The target, a 4Fe-4S ferredoxin-type domain-containing protein from Euryarchaeota: MVLAVVQRFGKTYAPRPGVIAPACIGCGKCERICPVHAITVTEGRATIDLSRCIRCYCCHEMCTEHAIALSRGLTGRLLARLLG

The starting design, a 78-residue minibinder: SPYSMKEYMRLHGAPYPDIVEALENGDVELARILLKERLAEKEYALEYVKNSGEYSEEKVMFIERRIKKYKELIKELQ

The two are predicted to dock like this:
Amino acid sequence: MVLAVVQRFGKTYAPRPGVIAPACIGCGKCERICPVHAITVTEGRATIDLSRCIRCYCCHEMCTEHAIALSRGLTGRLLARLLG
Amino acid sequence: SPYSMKEYMRLHGAPYPDIVEALENGDVELARILLKERLAEKEYALEYVKNSGEYSEEKVMFIERRIKKYKELIKELQ
Repeated sequence: MVLAVVQRFGKTYAPRPGVIAPACIGCGKCERICPVHAITVTEGRATIDLSRCIRCYCCHEMCTEHAIALSRGLTGRLLARLLG
Repeated sequence: SPYSMKEYMRLHGAPYPDIVEALENGDVELARILLKERLAEKEYALEYVKNSGEYSEEKVMFIERRIKKYKELIKELQ
């Protein structure tokens, strides 16, 4: 129960991937690597379903064009300091 | 130096902004904590791929290679 609550808050405050459309070439590598199939490449552009995303960041690491950026709020960083 | 680890993260294609910022501020312990969280997320993804009906050797090898790299980075931060 406690772990599940921490995981839910962690997902909310963890960095989320987002696609930088001008940099995306539509190669499909991110779609292929996504373990939960949260990424779809259509008409030469990737789209990420954040509700399905488990924040593993494999798509960010796979993208050679650096078209997947990560963004986060400051709260998650502060929480990590307090718990550590 | 925190700058050498920041450059290392950039070169290896994992420039997590929160980890990079922690290293820039000299907060090595926060960087280790955040990197361990990223490692746990990769380990969860590996279990998902291995246990799913959509097993993929490509996904497994990619995730395993990144897990090994992050364990090395965590060790270097000590």

The site centred on target loops carrying Cys34 to His37 and Ile54 to Tyr57, beside helical Ile33, Cys58, Glu61 and Met62. Target Arg32, Arg72, Arg77 and Arg81 lay around it. The binder faced this surface mainly with its third and fourth helices.

All structures and binding effects described here came from prediction, not experiment. Each design was built on, and compared with, the best so far, called the reference.

The first design carried A45F, where binder Ala45 had rested on target Cys56. Predicted binding was much weaker. No reliable pose emerged, probably because a ring could not fit where a methyl group had sat.

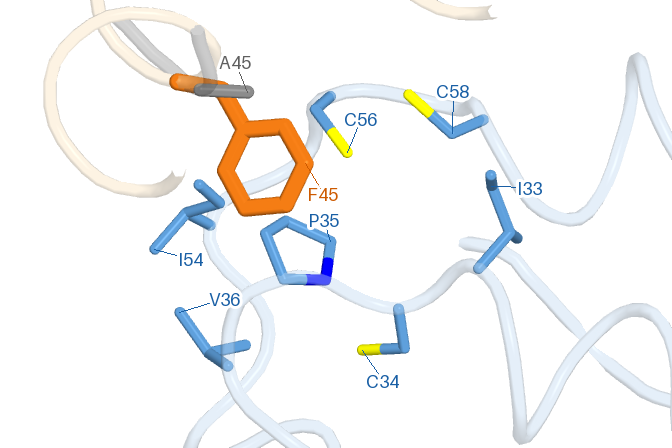
A45F overlaid on the reference pose near target Cys56 and Pro35, with the old side chain gray, the new one orange and target residues blue. Only one of the repeated predictions is pictured each time, with dashes for its possible hydrogen bonds; the discussion ignores those that don't recur across predictions.

Next came Y16Q, E21Q and E54D. Binder Tyr16 had touched target Tyr57, Leu70 and Glu61, while Glu21 paired with target Arg77 and Glu54 hydrogen-bonded to target His37. Predicted binding hardly moved, and the reference stayed. Gln16 still reached Glu61 and Leu70, and Asp54 held His37. Gln21 lost the salt bridge, which was apparently dispensable.

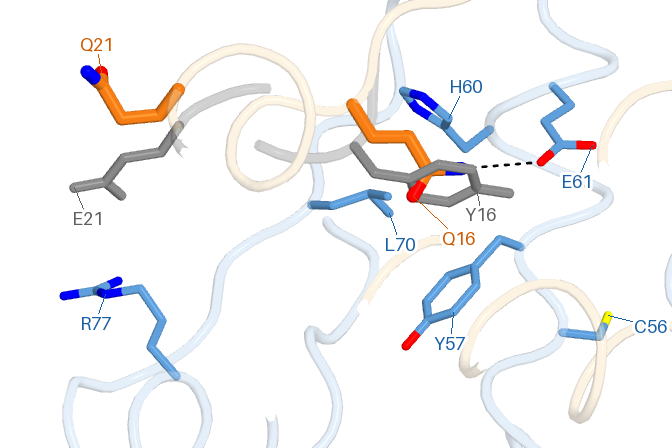
Y16Q and E21Q with target Tyr57, Glu61, Leu70 and Arg77.

K59V, F62I and R66A altered the fourth helix. Lys59 had met target Ile33 and the Cys34 backbone, Phe62 had packed against target Ile33, Cys58, Glu61 and Met62, and Arg66 had paired with Glu61. The model predicted weaker binding. It found no convincing pose, and any of these shortened side chains could have been responsible.

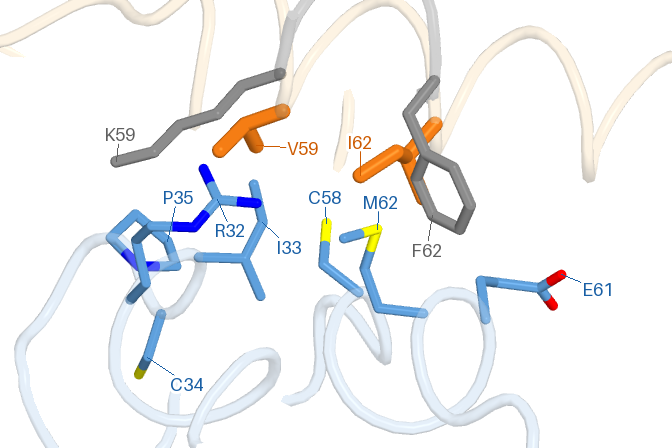
F62I and K59V with target Ile33, Cys34, Cys58 and Met62.

E58W replaced a glutamate that formed a salt bridge with target Arg32. Predicted binding was about the same, so the mutation was not kept. Trp58 lay against target Arg32, Ile33 and Met62, but binder Asp18 lost its bridge to target Arg72. Gains and losses may have cancelled.

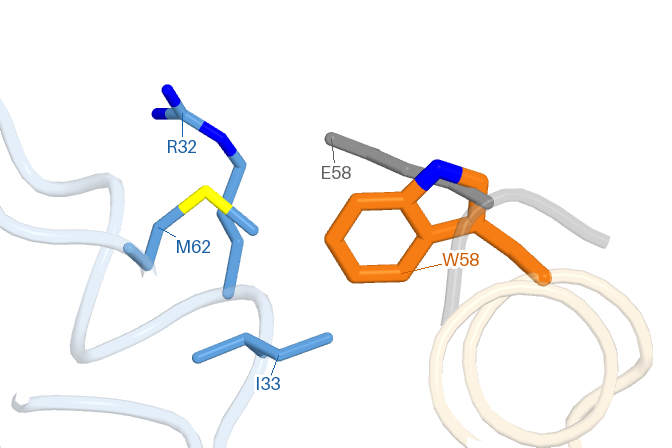
E58W with target Arg32, Ile33 and Met62.

Another design combined L30Y, E58D and F62M. Leu30 had leaned on target Arg77 and Arg81, Glu58 had paired with Arg32, and Phe62 had covered the patch around target Met62. Binding was predicted to be far weaker. No dependable pose was obtained. Flexible methionine may have replaced the flat ring poorly, though the mutations were not separated.

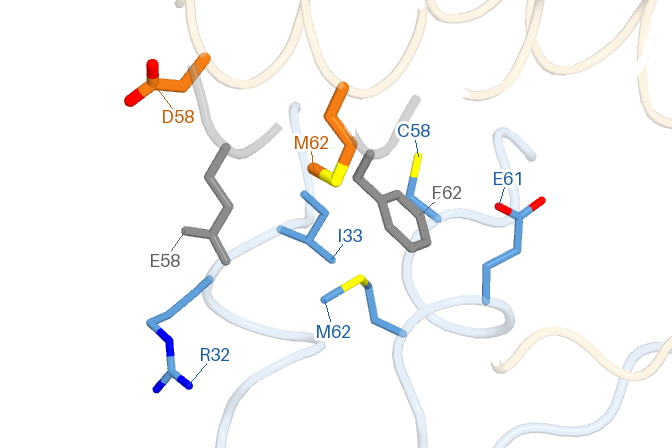
F62M and E58D with target Arg32, Ile33, Cys58 and Met62.

D18V removed the charge that paired with target Arg72. This left predicted binding essentially unchanged, and the reference stood. Val18 packed against that arginine instead, suggesting that the charge was not essential.

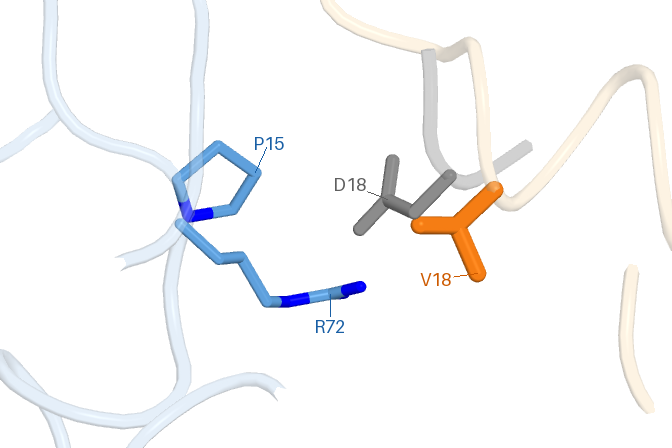
D18V with target Pro15 and Arg72.

E37L, E41K and F62V followed. Glu37 had no stable partner, Glu41 touched target Tyr57, and Phe62 lay over target Ile33 and Cys58. Much weaker binding was predicted, with no trustworthy pose. Valine probably covered too little of that patch, and Lys41 may have been unwelcome near target Arg55.

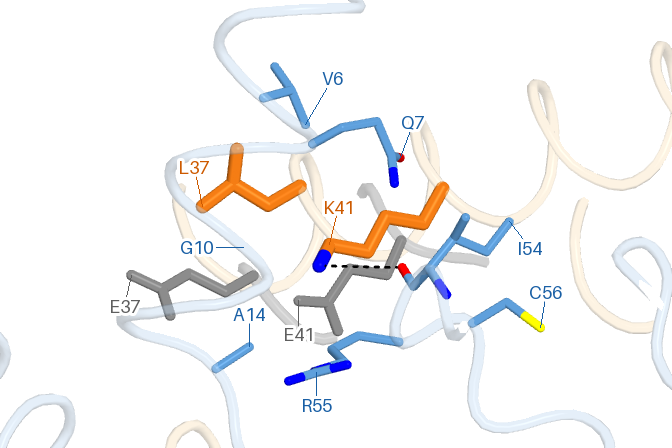
E41K and E37L with target Val6, Ala14, Ile54 and Arg55.

Y16E and E54F changed two loop residues. Tyr16 had packed on target Tyr57 and Leu70 and hydrogen-bonded to Glu61, and Glu54 had bonded to target His37. Predicted binding weakened. The pose was uncertain, but unlike the earlier glutamine and aspartate, Glu16 could have repelled target Glu61 and Phe54 could not keep the hydrogen bond.

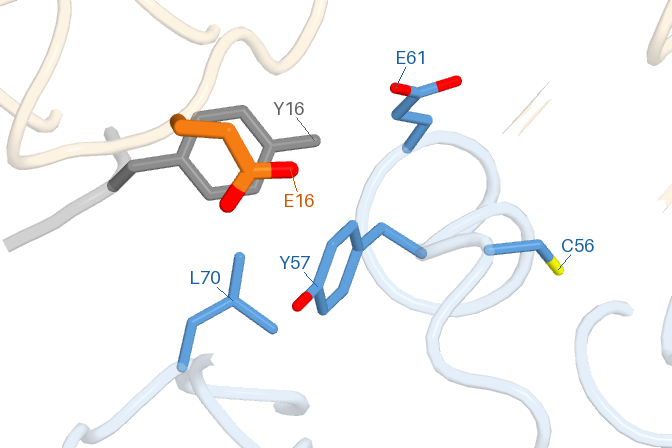
Y16E with target Tyr57, Glu61 and Leu70.

K42L replaced a lysine that hydrogen-bonded to the target's Cys56 backbone, packed on Cys58 and formed a salt bridge with Glu61. The prediction was for far weaker binding. No credible pose remained, probably because leucine could supply neither polar interaction.

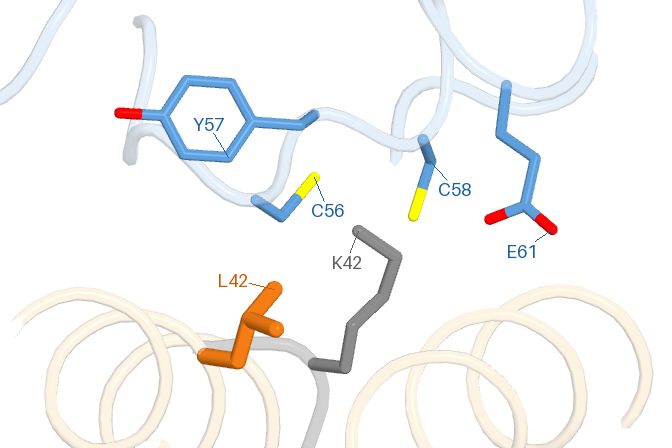
K42L with target Cys56, Cys58 and Glu61.

P15Y, L30K and K42Y came together. Binder Pro15 had touched target His60, Leu30 had packed on target Arg77 and Arg81, and Lys42 had linked Cys56 and Glu61. Predicted binding became much weaker, and the binder could not be placed reliably. Losing the charge at position 42 was a plausible cause, as was putting lysine beside the arginines.

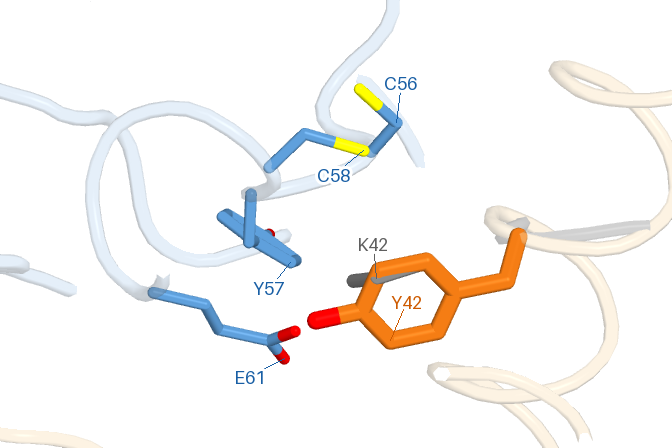
K42Y overlaid on the reference pose, with target Cys56, Cys58 and Glu61.

L30I and F62T changed the leucine against target Arg77 and Arg81 and the ring against target Ile33 and Met62. Binding was far weaker in the prediction, with no settled pose. Small, polar threonine seemed a likelier cause than the conservative isoleucine.

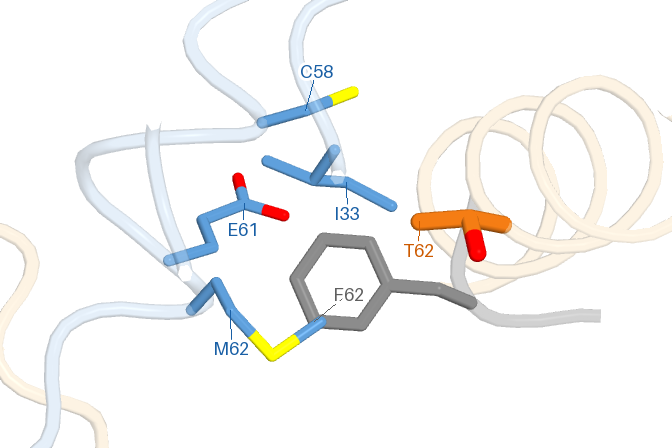
F62T with target Ile33, Cys58, Glu61 and Met62.

E58D, now alone, shortened the partner of target Arg32. Predicted binding held level, and the reference was retained. Asp58 made no lasting contact, so this bridge probably mattered little. That pointed to L30Y or F62M in the earlier combination.

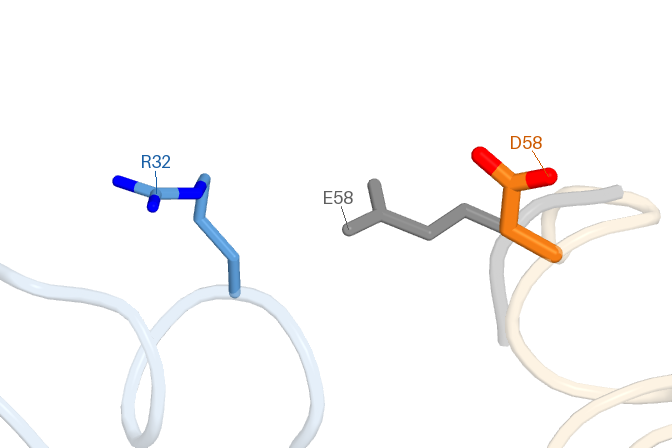
E58D with target Arg32.

D18E and A40Y changed the partner of target Arg72 and an alanine with no steady contact. Predicted binding was stronger, and this design became the reference. Glu18 kept the salt bridge, while Tyr40 reached Leu3 on the target's N-terminal helix. The added hydrophobic contact may explain the gain, although neither mutation was tested alone.

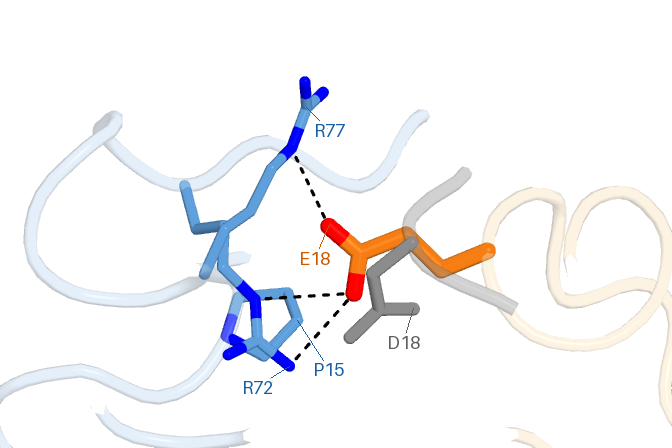
D18E with target Pro15, Arg72 and Arg77.

E41F replaced the glutamate lying against target Tyr57. The model predicted stronger binding, and the mutation was carried forward. Phe41 packed among target Val6, Lys11, Ala14 and Arg55, whose aliphatic portions probably suited a ring better than a carboxylate. Binder Ile33 and Glu37 also reached target Val2, and Glu37 paired with target Arg72.

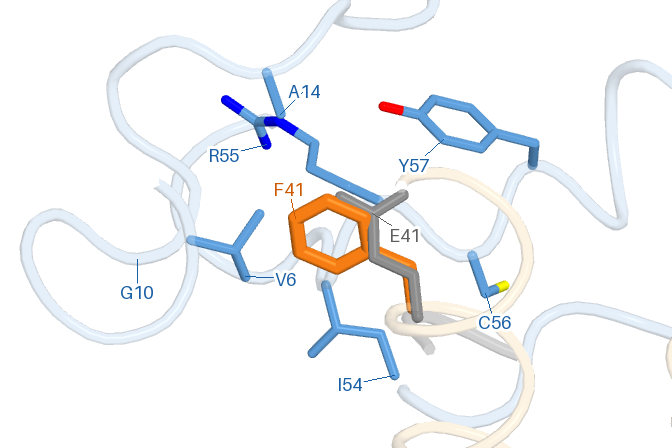
E41F with target Val6, Ala14, Arg55 and Tyr57.

L30V, E37Y and K59R came next. Leu30 had only grazed target Arg81, Glu37 had contacted target Val2, Val6 and Arg72, and Lys59 had met target Ile33, Pro35 and the Cys34 backbone. Much weaker binding was predicted. The binder took a different pose, with Val30 free and Tyr37 and Arg59 bonded to the target backbone at Ile54 and Glu61, respectively. The larger side chains may not have fitted the original arrangement.

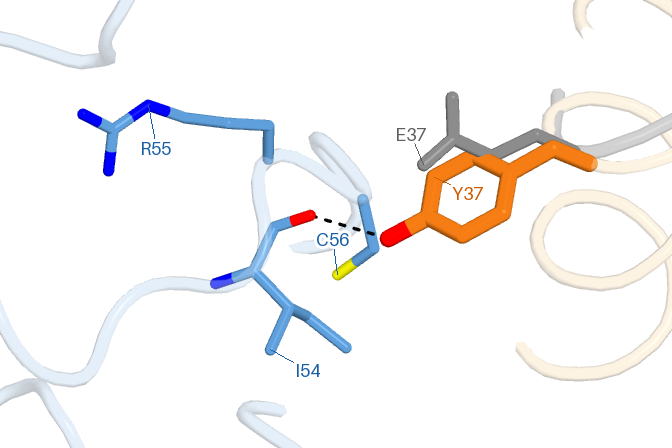
E37Y with the reference binder overlaid on this design's pose, near target Ile54, Arg55 and Cys56.

P15T, Y16L and K42N formed another design. Binder Pro15 had brushed target His60, Tyr16 had contacted target Pro15, Leu70 and Arg72, and Lys42 had held Cys56, Cys58 and Glu61. Predicted binding came out weaker. Thr15 changed little, and Leu16 kept the packing but lost the hydrogen bond to Arg72. Asn42 preserved the backbone bond to Cys56 without the Glu61 salt bridge, again suggesting that the charge mattered.

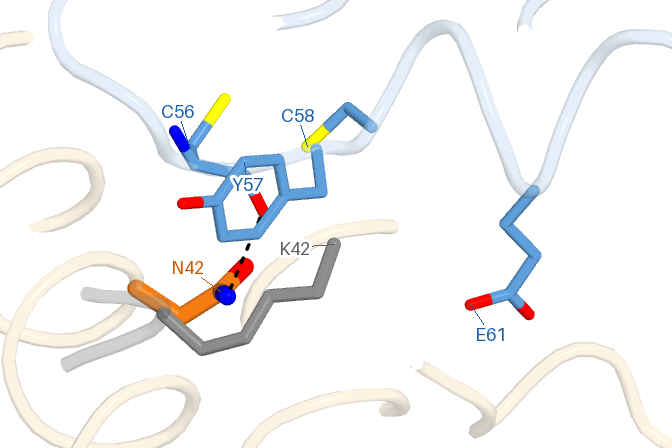
K42N with target Cys56, Cys58 and Glu61.

M9E, R38I and Y70I were then combined. Met9 had no steady target contact, whereas Arg38 now formed a salt bridge with target Glu61 and Tyr70 hydrogen-bonded to it. Binding was predicted to be stronger, making this the new reference. Ile38 packed on target Tyr57, while Glu9 and Ile70 had no stable partners. Hydrophobic packing may have outweighed the lost bonds, since binder Lys42 and Arg66 still served Glu61, but no mutation could be credited alone.

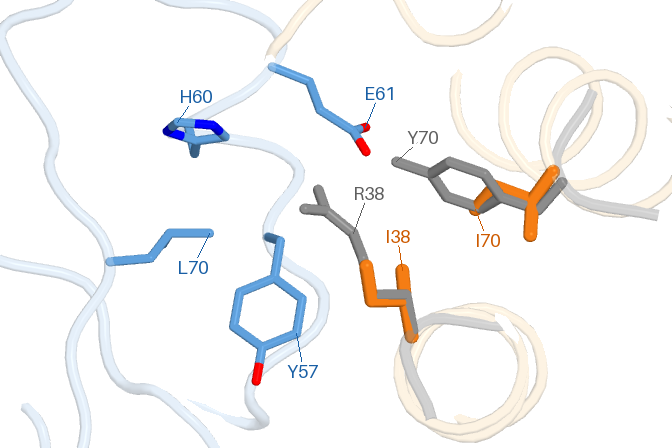
R38I and Y70I with target Tyr57, His60, Glu61 and Leu70.

F62V, by itself, shrank the residue spanning target Ile33, Cys58, Glu61 and Met62. Predicted binding grew far weaker. Val62 reached only Ile33, supporting the inference that lost coverage had also hurt the earlier designs mutated here.

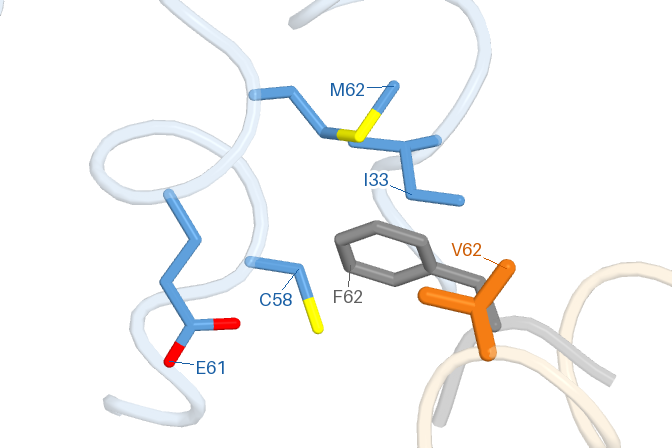
F62V with target Ile33, Cys58, Glu61 and Met62.

F41A removed the ring lying among target Val6, Gly10, Lys11, Ala14 and Arg55. The result was much weaker predicted binding. Ala41 scarcely reached Arg55, and binder Glu37 and Tyr40 lost contact with target Val2 and Val6, respectively. The ring probably both filled this pocket and steadied its neighbours.

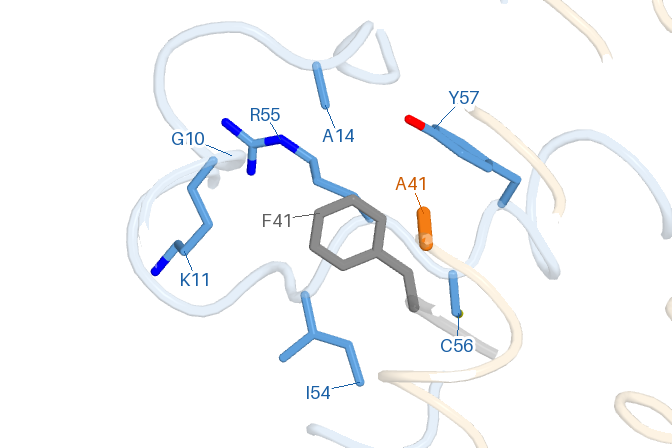
F41A with target Gly10, Lys11, Ala14 and Arg55.

The best design overall carried M9E, D18E, R38I, A40Y, E41F and Y70I. Its interface was modelled with confidence, and its predicted binding was far stronger than that of the starting design.

Its sequence: SPYSMKEYERLHGAPYPEIVEALENGDVELARILLKEILYFKEYALEYVKNSGEYSEEKVMFIERRIKKIKELIKELQ

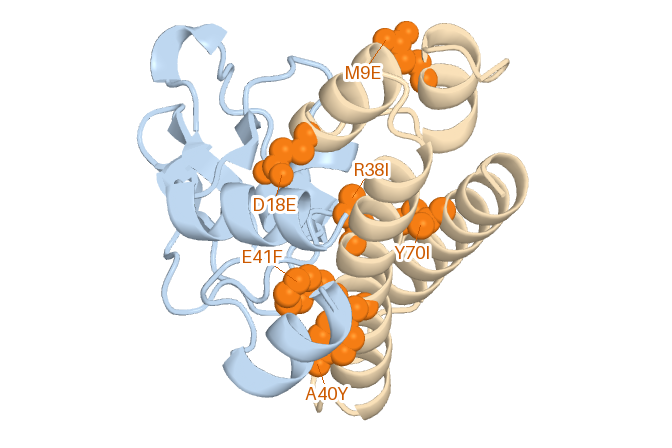
The final complex, with the target pale blue, the binder pale orange and side chains that differ from the start as orange spheres.

For this target, the predictions favored phenylalanine at binder position 62, covering target Ile33, Cys58 and Met62, and at position 41, between target Val6, Ala14 and Arg55. They also favored lysine at 42, linking the target's Cys56 backbone to Glu61, and a small residue at 45 against Cys56. Tyr40 against the target's N-terminal helix and Ile38 against target Tyr57 were favored with less certainty, since each arrived with other mutations. The outlying salt bridges from binder positions 18, 21 and 58 appeared replaceable. The changes to avoid, as predicted, were shrinking either phenylalanine, removing the positive charge at 42 and adding bulk at 45.